User: An exposed strand edge poses a double problem. Its backbone needs hydrogen-bonding partners, while the side chains around it mix nonpolar patches with positive and negative charges, so a binder must satisfy both at once. The target here is the chaperone NapD from Hyphomicrobiales, perhaps one domain of it, and the binder is a 75-residue miniprotein.
Target sequence: MPDTPAIPLAISSAVVSVLPGRLESVAATLSDLPGVEVRAAEGSKIVIILEAPRGETGKQLVEIALLDGVVSANMVFEHIEEV
Starting binder sequence: SSSSSFEEKSRQFMELLFKRNPKIKELYEKTGEEVEIAEIDGKFRVFASEEMMKLIKEMPEEDLREVFREFRELQ

Co-folded model of the target and the binder:
């Protein structure tokens, strides 16, 4: 366990699905949450980056899934286009 | 098309993947898991569940590169 307090932060991606008409309000709420960055939001989907101490991302996702207007929040894996 | 919604981009990208990898199509039909794509800093970023991403990354690099090329032309 550890040592010095370089808390090992985990960076994860998630896709949040929202109810019709709720895209902008949910995106604004997500943008205000600590450790959450909105990367893209269109239609009924919002892509977010989550930063949390290792082991706490699941709790973070559950809290997001319970927000008003949210249908689901699921961790995803990311691939970046290469040349 | 220059300003497709996130859902439309996802649909377009998935169709290109389905064409080249029937296992991806089969997983989508079984699970409803979608593949999302966004352009960030001039590069496409693809987001998917672990299982779907595994199938995507198992594609030959040349095939995946062609999928990105075809997708870019649709934009």
């Amino acid at each position: 366990m550890p040592d010095t307090p370089a808390i090992p932060l985990a960076i994860s991606s998630a896709v949040v699905s929202v109810l019709p008409g709720r895209l902008e309000s949910v995106a604004a709420t997500l943008s205000d949450l600590p450790g959450v960055e909105v990367r893209a939001a269109e239609g009924s989907k919002i892509v977010i980056i989550l930063e949390a101490p290792r082991g706490e991302t699941g709790k973070q996702l559950v809290e997001i899934a319970l927000l008003d207007g949210v249908v689901s929040a699921n961790m995803v894996f990311e691939h970046i286009e290469e040349v | 098309s220059s300003s497709s919604s996130f859902e439309e981009k996802s649909r377009q990208f998935m169709e290109l993947l389905f064409k080249r990898n029937p296992k991806i199509k089969e997983l989508y039909e079984k699970t409803g898991e979608e593949v999302e794509i966004a352009e960030i800093d001039g590069k496409f970023r693809v987001f998917a569940s672990e299982e779907m991403m595994k199938l995507i990354k198992e594609m030959p690099e040349e095939d995946l590169r062609e999928v990105f090329r075809e997708f870019r032309e649709l934009q």
What are the verdicts based on, and what does Arg72Ala, in the binder's helix 4, do?

Expert: Every structure and every verdict here is computed, a forecast from a modelled interface and not a measurement. Each round is compared with the template, the best design so far.

Arg72Ala is a poorer predicted binder, so the template keeps Arg72. In the template, that arginine forms a salt bridge with the target's Glu81. With alanine, the model no longer places the binder reliably, so there are no new contacts to read. The likely reason is charge: alanine cannot pair with the acidic Glu81.

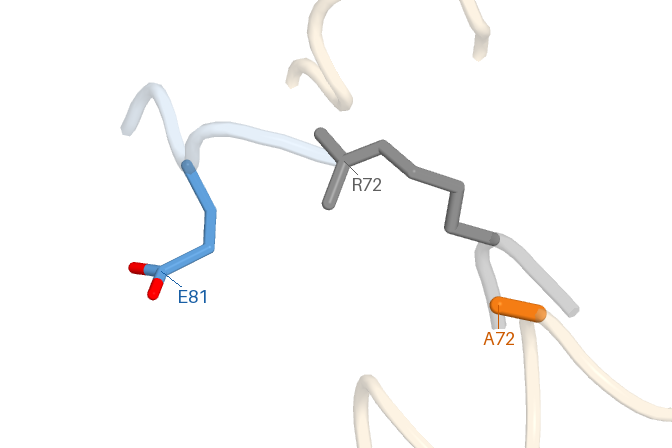
Arg72Ala near the target's Glu81, with the old side chain in gray, the new one in orange and the target in blue. Here and below, any dashes link polar atoms that lie close in one sampled model; some don't hold up in repeat predictions, and the text doesn't count them.

User: Phe44 is in the binder's strand 2. What about Phe44Met?

Expert: The predicted effect is neutral, and Phe44 stays. Both residues lie against the target's Glu81 and pair with it backbone to backbone. Elsewhere, the binder's Ile40 gains contact with the target's Ala40, while its Glu34 loses a salt bridge with the target's Lys45. A plausible reading is that the backbone pairing matters more here than an aromatic ring, since both side chains allow it.

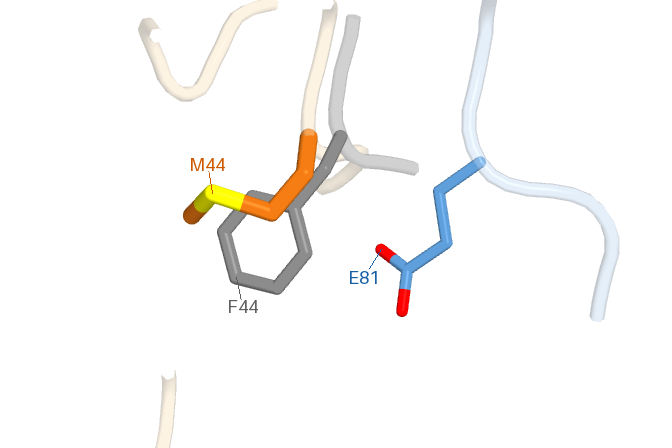
Phe44Met beside the target's Glu81.

User: Next is Phe6Trp, in helix 1.

Expert: This replacement also leaves predicted binding about level, so Phe6 remains in the template. Phenylalanine and tryptophan both cover the target's Glu42, Lys45 and Val47. The same two shifts appear elsewhere: Ile40 reaches the target's Ala40, and Glu34 lets go of its Lys45. Either large nonpolar side chain seems able to cover this patch.

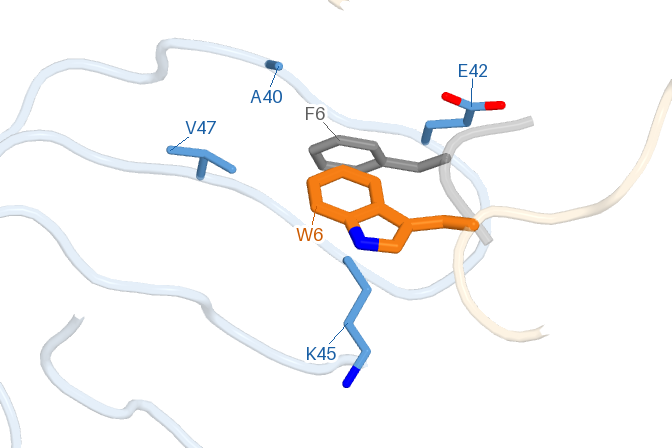
Phe6Trp with the target's Ala40, Glu42, Lys45 and Val47.

User: And Lys57Asn, on helix 3?

Expert: Predicted binding is essentially unchanged, and Lys57 is kept. The lysine rests against the target's His79; the shorter asparagine makes a hydrogen bond to that same histidine. One polar contact appears to stand in for the other.

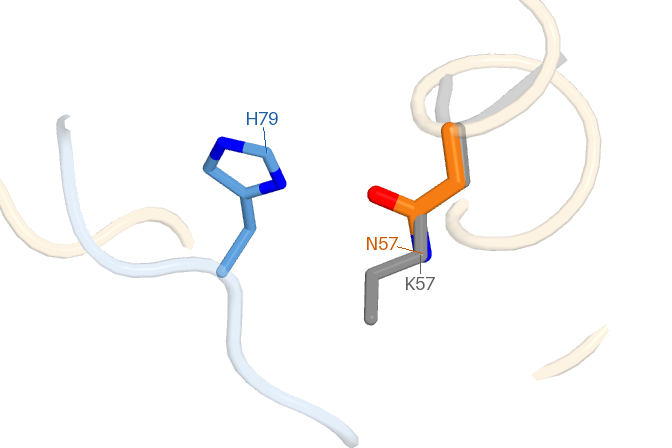
Lys57Asn at the target's His79.

User: Now two replacements together, Phe6Met/Phe44Asn. How does the pair fare?

Expert: It is a better predicted binder, and both changes enter the template. Met6 still covers the target's Glu42, Lys45 and Val47. Asn44 keeps the backbone pairing with the target's Glu81 and adds a side-chain hydrogen bond to it, in place of a second bond from the binder's backbone. Nearby, the binder's Glu36 now touches the target's Val15, Ile40 touches its Ala40, and Arg45 lies along its Glu78. The polar asparagine plausibly suits Glu81, but the two changes came together, so neither can claim the gain.

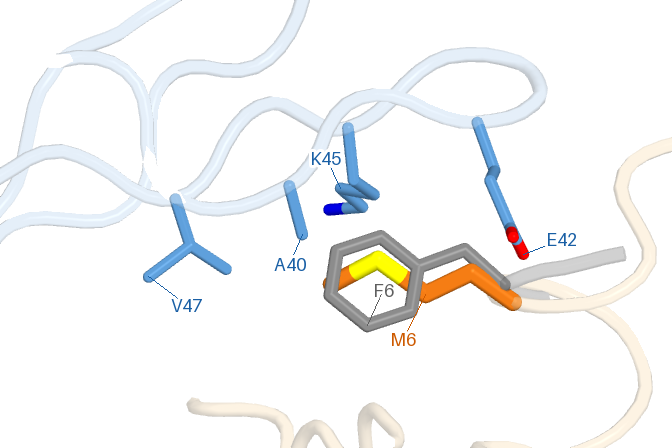
Phe6Met with the target's Ala40, Glu42, Lys45 and Val47.

User: What happens in strand 2 with Arg45Glu/Ala48Glu?

Expert: The pair is a much poorer predicted binder, and the template is unchanged. Arg45 has a mixed setting: it sits close to the target's Arg39, a like charge, but forms a salt bridge with the target's Glu78 and lies against its Ile80. Ala48 contributes backbone pairing with the target's Phe77. With both glutamates in place, no reliable pose emerges. Glu45 would bring a negative charge towards Glu78, a probable cost, although the share owed to Ala48Glu is unknown.

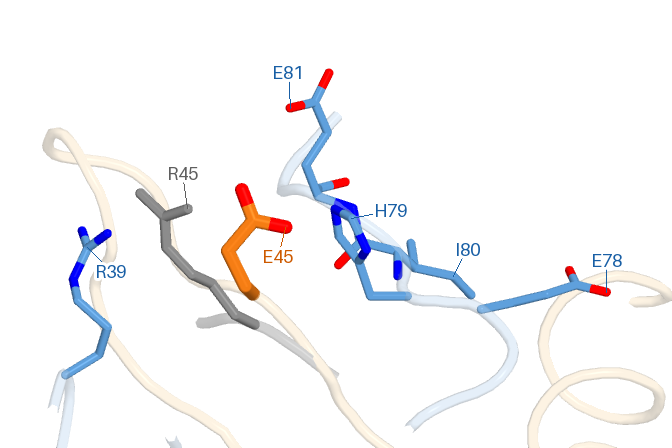
Arg45Glu with the target's Arg39, Glu78, His79, Ile80 and Glu81.

User: Same strand, Phe47Asn/Ala48Ile?

Expert: That combination is a poorer predicted binder, so Phe47 and Ala48 stay. In the template, Phe47 is buried against the target's Val47, Val76 and Glu78, while Ala48 pairs through its backbone with the target's Phe77. The altered binder settles in a different pose, where Asn47 hardly reaches the target's Lys59 and Ile48 leans on its Lys59 and Val62. Polar asparagine is probably a weak substitute for phenylalanine beside two valines, but the round does not separate the two changes.

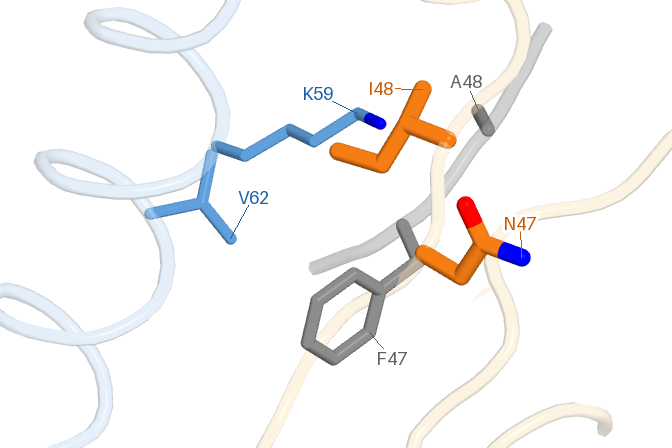
Phe47Asn/Ala48Ile with the target's Lys59 and Val62, the old binder laid onto the new pose.

User: Val46Ala, between those positions and Arg45: what does it do?

Expert: It is a better predicted binder, and Ala46 joins the template. Valine and alanine alike pair backbone to backbone with the target's His79, so the direct contact is the same. Elsewhere, the binder's Lys9 gains a salt bridge with the target's Glu42, and Glu34 loses one with its Lys45. Asn44 swaps its side-chain hydrogen bond to the target's Glu81 for one from its backbone. These mixed shifts do not clearly explain the gain.

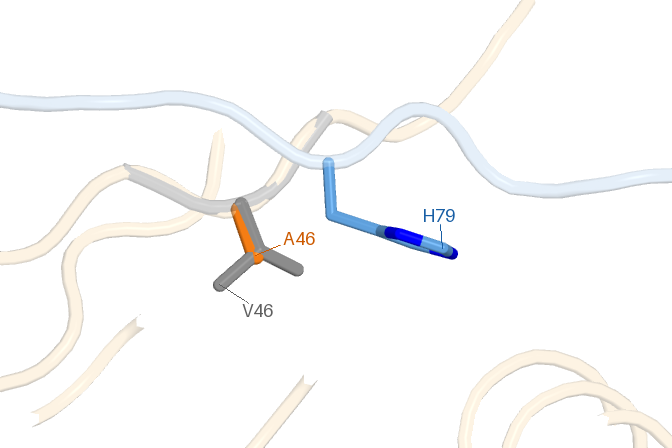
Val46Ala at the target's His79.

User: Consider Glu7Gln/Arg45Phe, one replacement in helix 1 and one in strand 2.

Expert: The predicted effect is strongly negative, and neither change is kept. Glu7 hydrogen-bonds to both the side chain and the backbone of the target's Ser44. Arg45 again bridges to the target's Glu78 and covers its Ile80. The altered binder has no dependable pose. Phenylalanine could cover Ile80 but offers no charge for Glu78, which may be part of the loss; the effect of Glu7Gln cannot be told apart.

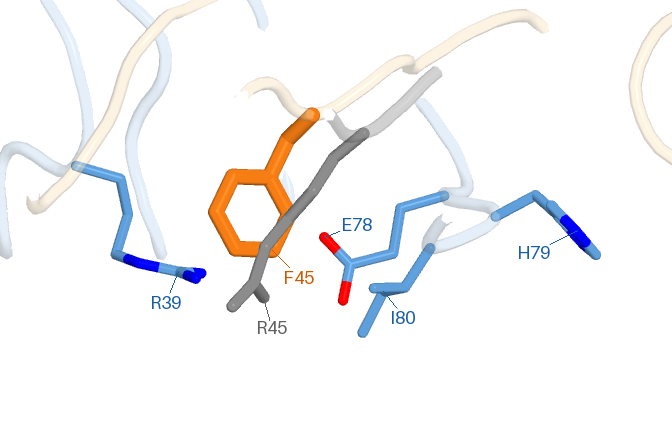
Arg45Phe with the target's Arg39, Glu78, His79 and Ile80, the variant laid onto the earlier design's pose.

User: Position 6 again, this time Met6Val.

Expert: Met6Val is a poorer predicted binder, and Met6 stays. Methionine spans the target's Glu42, Lys45 and Val47, whereas valine touches only Glu42 and Gly43. The binder also loses Glu7's hydrogen bond to the backbone of the target's Ser44 and Lys9's salt bridge with its Glu42, though Asn44 regains a side-chain bond to its Glu81. Size is the likely issue: valine is too short to cover what the longer side chains cover.

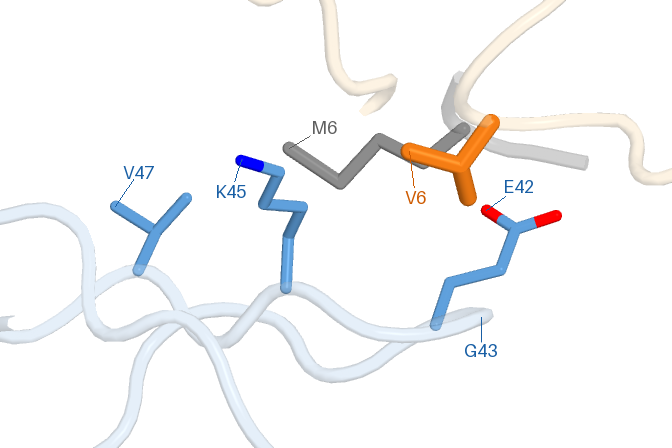
Met6Val with the target's Glu42, Gly43, Lys45 and Val47.

User: Met53Tyr/Arg72Asn joins helix 3 and helix 4. What is the result?

Expert: A much poorer predicted binder, leaving the template as it was. Met53 nestles among the target's Phe77, Glu78 and His79, but Tyr53 keeps only Phe77. Asn72 has no lasting contact in place of Arg72's salt bridge with the target's Glu81. Glu7's bonds to the target's Ser44 and Lys9's bridge to its Glu42 disappear too. Losing the positive charge at 72 fits the earlier alanine result, but the tyrosine may also contribute.

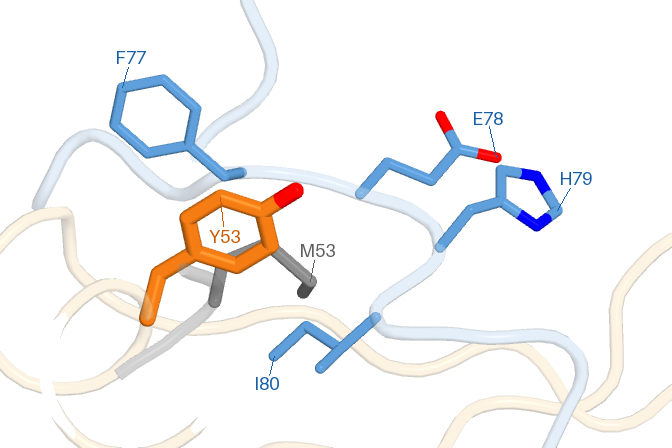
Met53Tyr with the target's Phe77, Glu78, His79 and Ile80.

User: And Glu36Leu, in strand 1?

Expert: It is a better predicted binder, and Leu36 is carried forward. Glu36 touches the target's Val15 and forms a salt bridge with its Lys45; Leu36 rests on both residues without the charge pairing. Farther off, the binder's Arg65 gains a salt bridge with the target's Glu82, while Met6 loses contact with its Lys45 and Lys9 its bridge to Glu42. A nonpolar side chain probably suits Val15 better than a charged one.

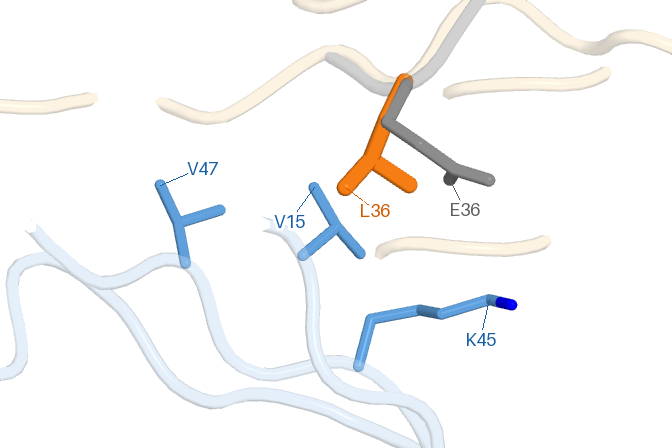
Glu36Leu with the target's Val15, Lys45 and Val47.

User: Helix 4 has two more replacements, Leu64Met/Arg72Trp.

Expert: Together they make a much poorer predicted binder, so both are dropped. Leu64 sits snugly on the target's His79, which Met64 scarcely meets. Trp72 finds no stable partner where Arg72 had bridged to the target's Glu81. Met6 gains a backbone hydrogen bond to the target's Glu42 and Phe47 reaches its Ser13, but Glu7 loses its contacts with Ser44 and Lys45. Tryptophan's lack of positive charge is a likely cost, though Leu64Met is not isolated.

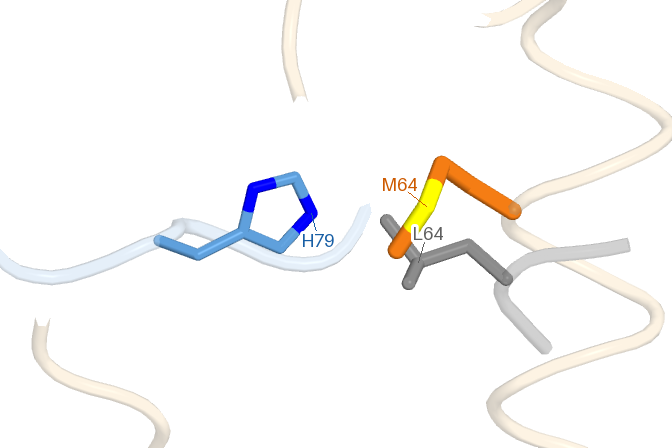
Leu64Met at the target's His79.

User: What of Asp41Gln/Arg45Tyr, in a loop and in strand 2?

Expert: The predicted effect is negative, and Asp41 and Arg45 remain. Asp41 forms a salt bridge with the target's Arg39, while Gln41 makes no steady contact. Tyr45 still covers the target's Glu78 and Ile80 but gives up Arg45's salt bridge with Glu78. Both replacements remove a charge that has an opposite partner, which plausibly accounts for the drop without dividing it between them.

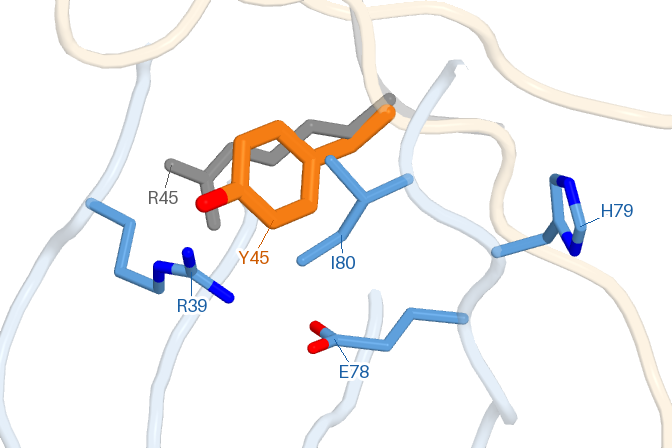
Arg45Tyr with the target's Arg39, Glu78, His79 and Ile80.

User: Then Glu7Pro/Leu36Asn.

Expert: This is a much poorer predicted binder, and the template holds. Glu7 had hydrogen bonds to the target's Ser44 and contact with its Gly43 and Lys45; Pro7 touches only Gly43. Asn36 keeps Val15 but loses Lys45. Met6 regains Lys45 and Glu34 bridges to it, while Ile40 leaves the target's Ala40. Proline lacks the acidic group that met Ser44, and asparagine is less suited to Val15 than leucine; either could contribute.

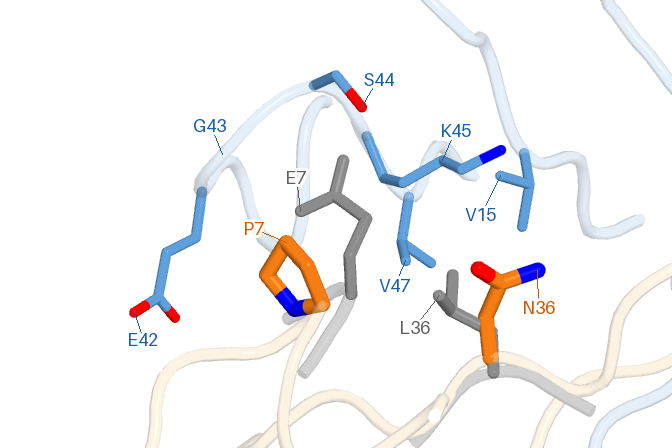
Glu7Pro/Leu36Asn with the target's Val15, Glu42, Gly43, Ser44, Lys45 and Val47.

User: Ser3Pro lies in the loop before helix 1. Does it matter?

Expert: Yes, it is a poorer predicted binder, and Ser3 stays. Neither serine nor proline has a lasting contact with the target. What shifts is nearby: Glu7 loses its hydrogen bond to the backbone of the target's Ser44 and its contact with Lys45. On helix 4, Glu61 moves out of range of the target's Glu82, a like charge. The contacts give no firm cause.

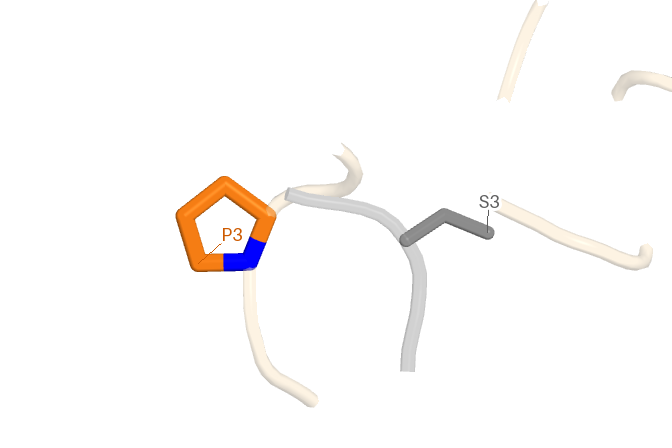
Ser3Pro, with the old binder laid onto the new pose and no target residue close enough to draw.

User: One residue along, with a helix 4 change added: Ser4Pro/Phe71Leu?

Expert: The pair is a better predicted binder, and both replacements enter the template. Ser4 only grazes the target's Glu42, Pro4 does not touch the target, and residue 71 has no steady contact before or after. Met6 gains a backbone hydrogen bond to the target's Glu42 and covers its Lys45, yet Glu7 loses its bonds to Ser44. That trade does not settle why the prediction improves, nor which change is responsible.

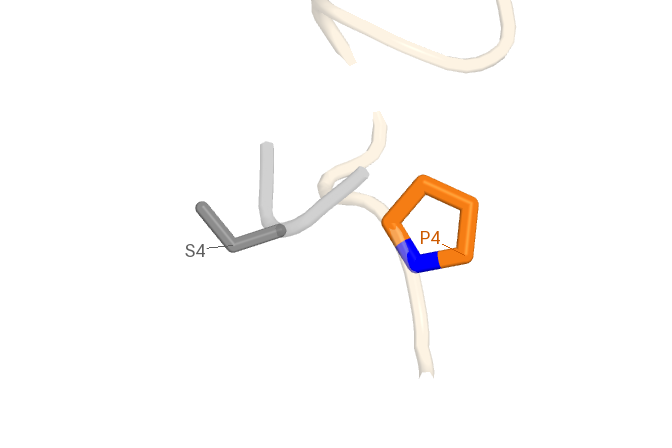
Ser4Pro, with the old binder laid onto the new pose and no target residue close enough to draw.

User: Where does that leave the design, and what does this target want from a binder?

Expert: This last template is the best overall, and a far better predicted binder than the start. It carries Ser4Pro, Phe6Met, Glu36Leu, Phe44Asn, Val46Ala and Phe71Leu.
Final binder sequence: SSSPSMEEKSRQFMELLFKRNPKIKELYEKTGEEVLIAEIDGKNRAFASEEMMKLIKEMPEEDLREVFRELRELQ

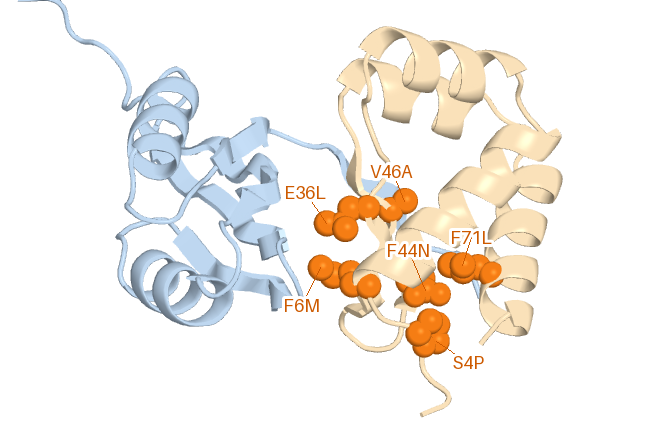
The whole final complex, target in pale blue and binder in pale orange, with side chains that differ from the start as orange spheres.

The predictions favor a binder strand paired with the target's edge at Phe77, His79 and Glu81, through binder positions 48, 46 and 44. Position 46 does better with small alanine than with valine. Position 44 tolerates phenylalanine or methionine, and asparagine belongs to a favorable pair.

Around that strand, position 6 needs a nonpolar side chain long enough to cover Lys45 and Val47: phenylalanine, tryptophan and methionine all serve, while valine falls short. Leucine at 36 suits Val15 better than glutamate. Phe47, Met53 and Leu64 are best kept against the valines, Phe77 and His79, although each was replaced only alongside another residue.

Charge matters at the rim. Arg72 should stay opposite Glu81: alanine alone is worse, and asparagine and tryptophan appear only in losing pairs. Arg45 probably should stay opposite Glu78, since glutamate, phenylalanine and tyrosine all appear in losing pairs. Asp41 opposite Arg39 has similar but thinner support. Glu7 is less certain, because its replacements came in losing pairs, yet the best design loses its bonds to Ser44. What to avoid, then, is stripping paired charges from the rim, placing polar side chains against the valines, and assuming that residues without contacts, such as Ser3, are free to change.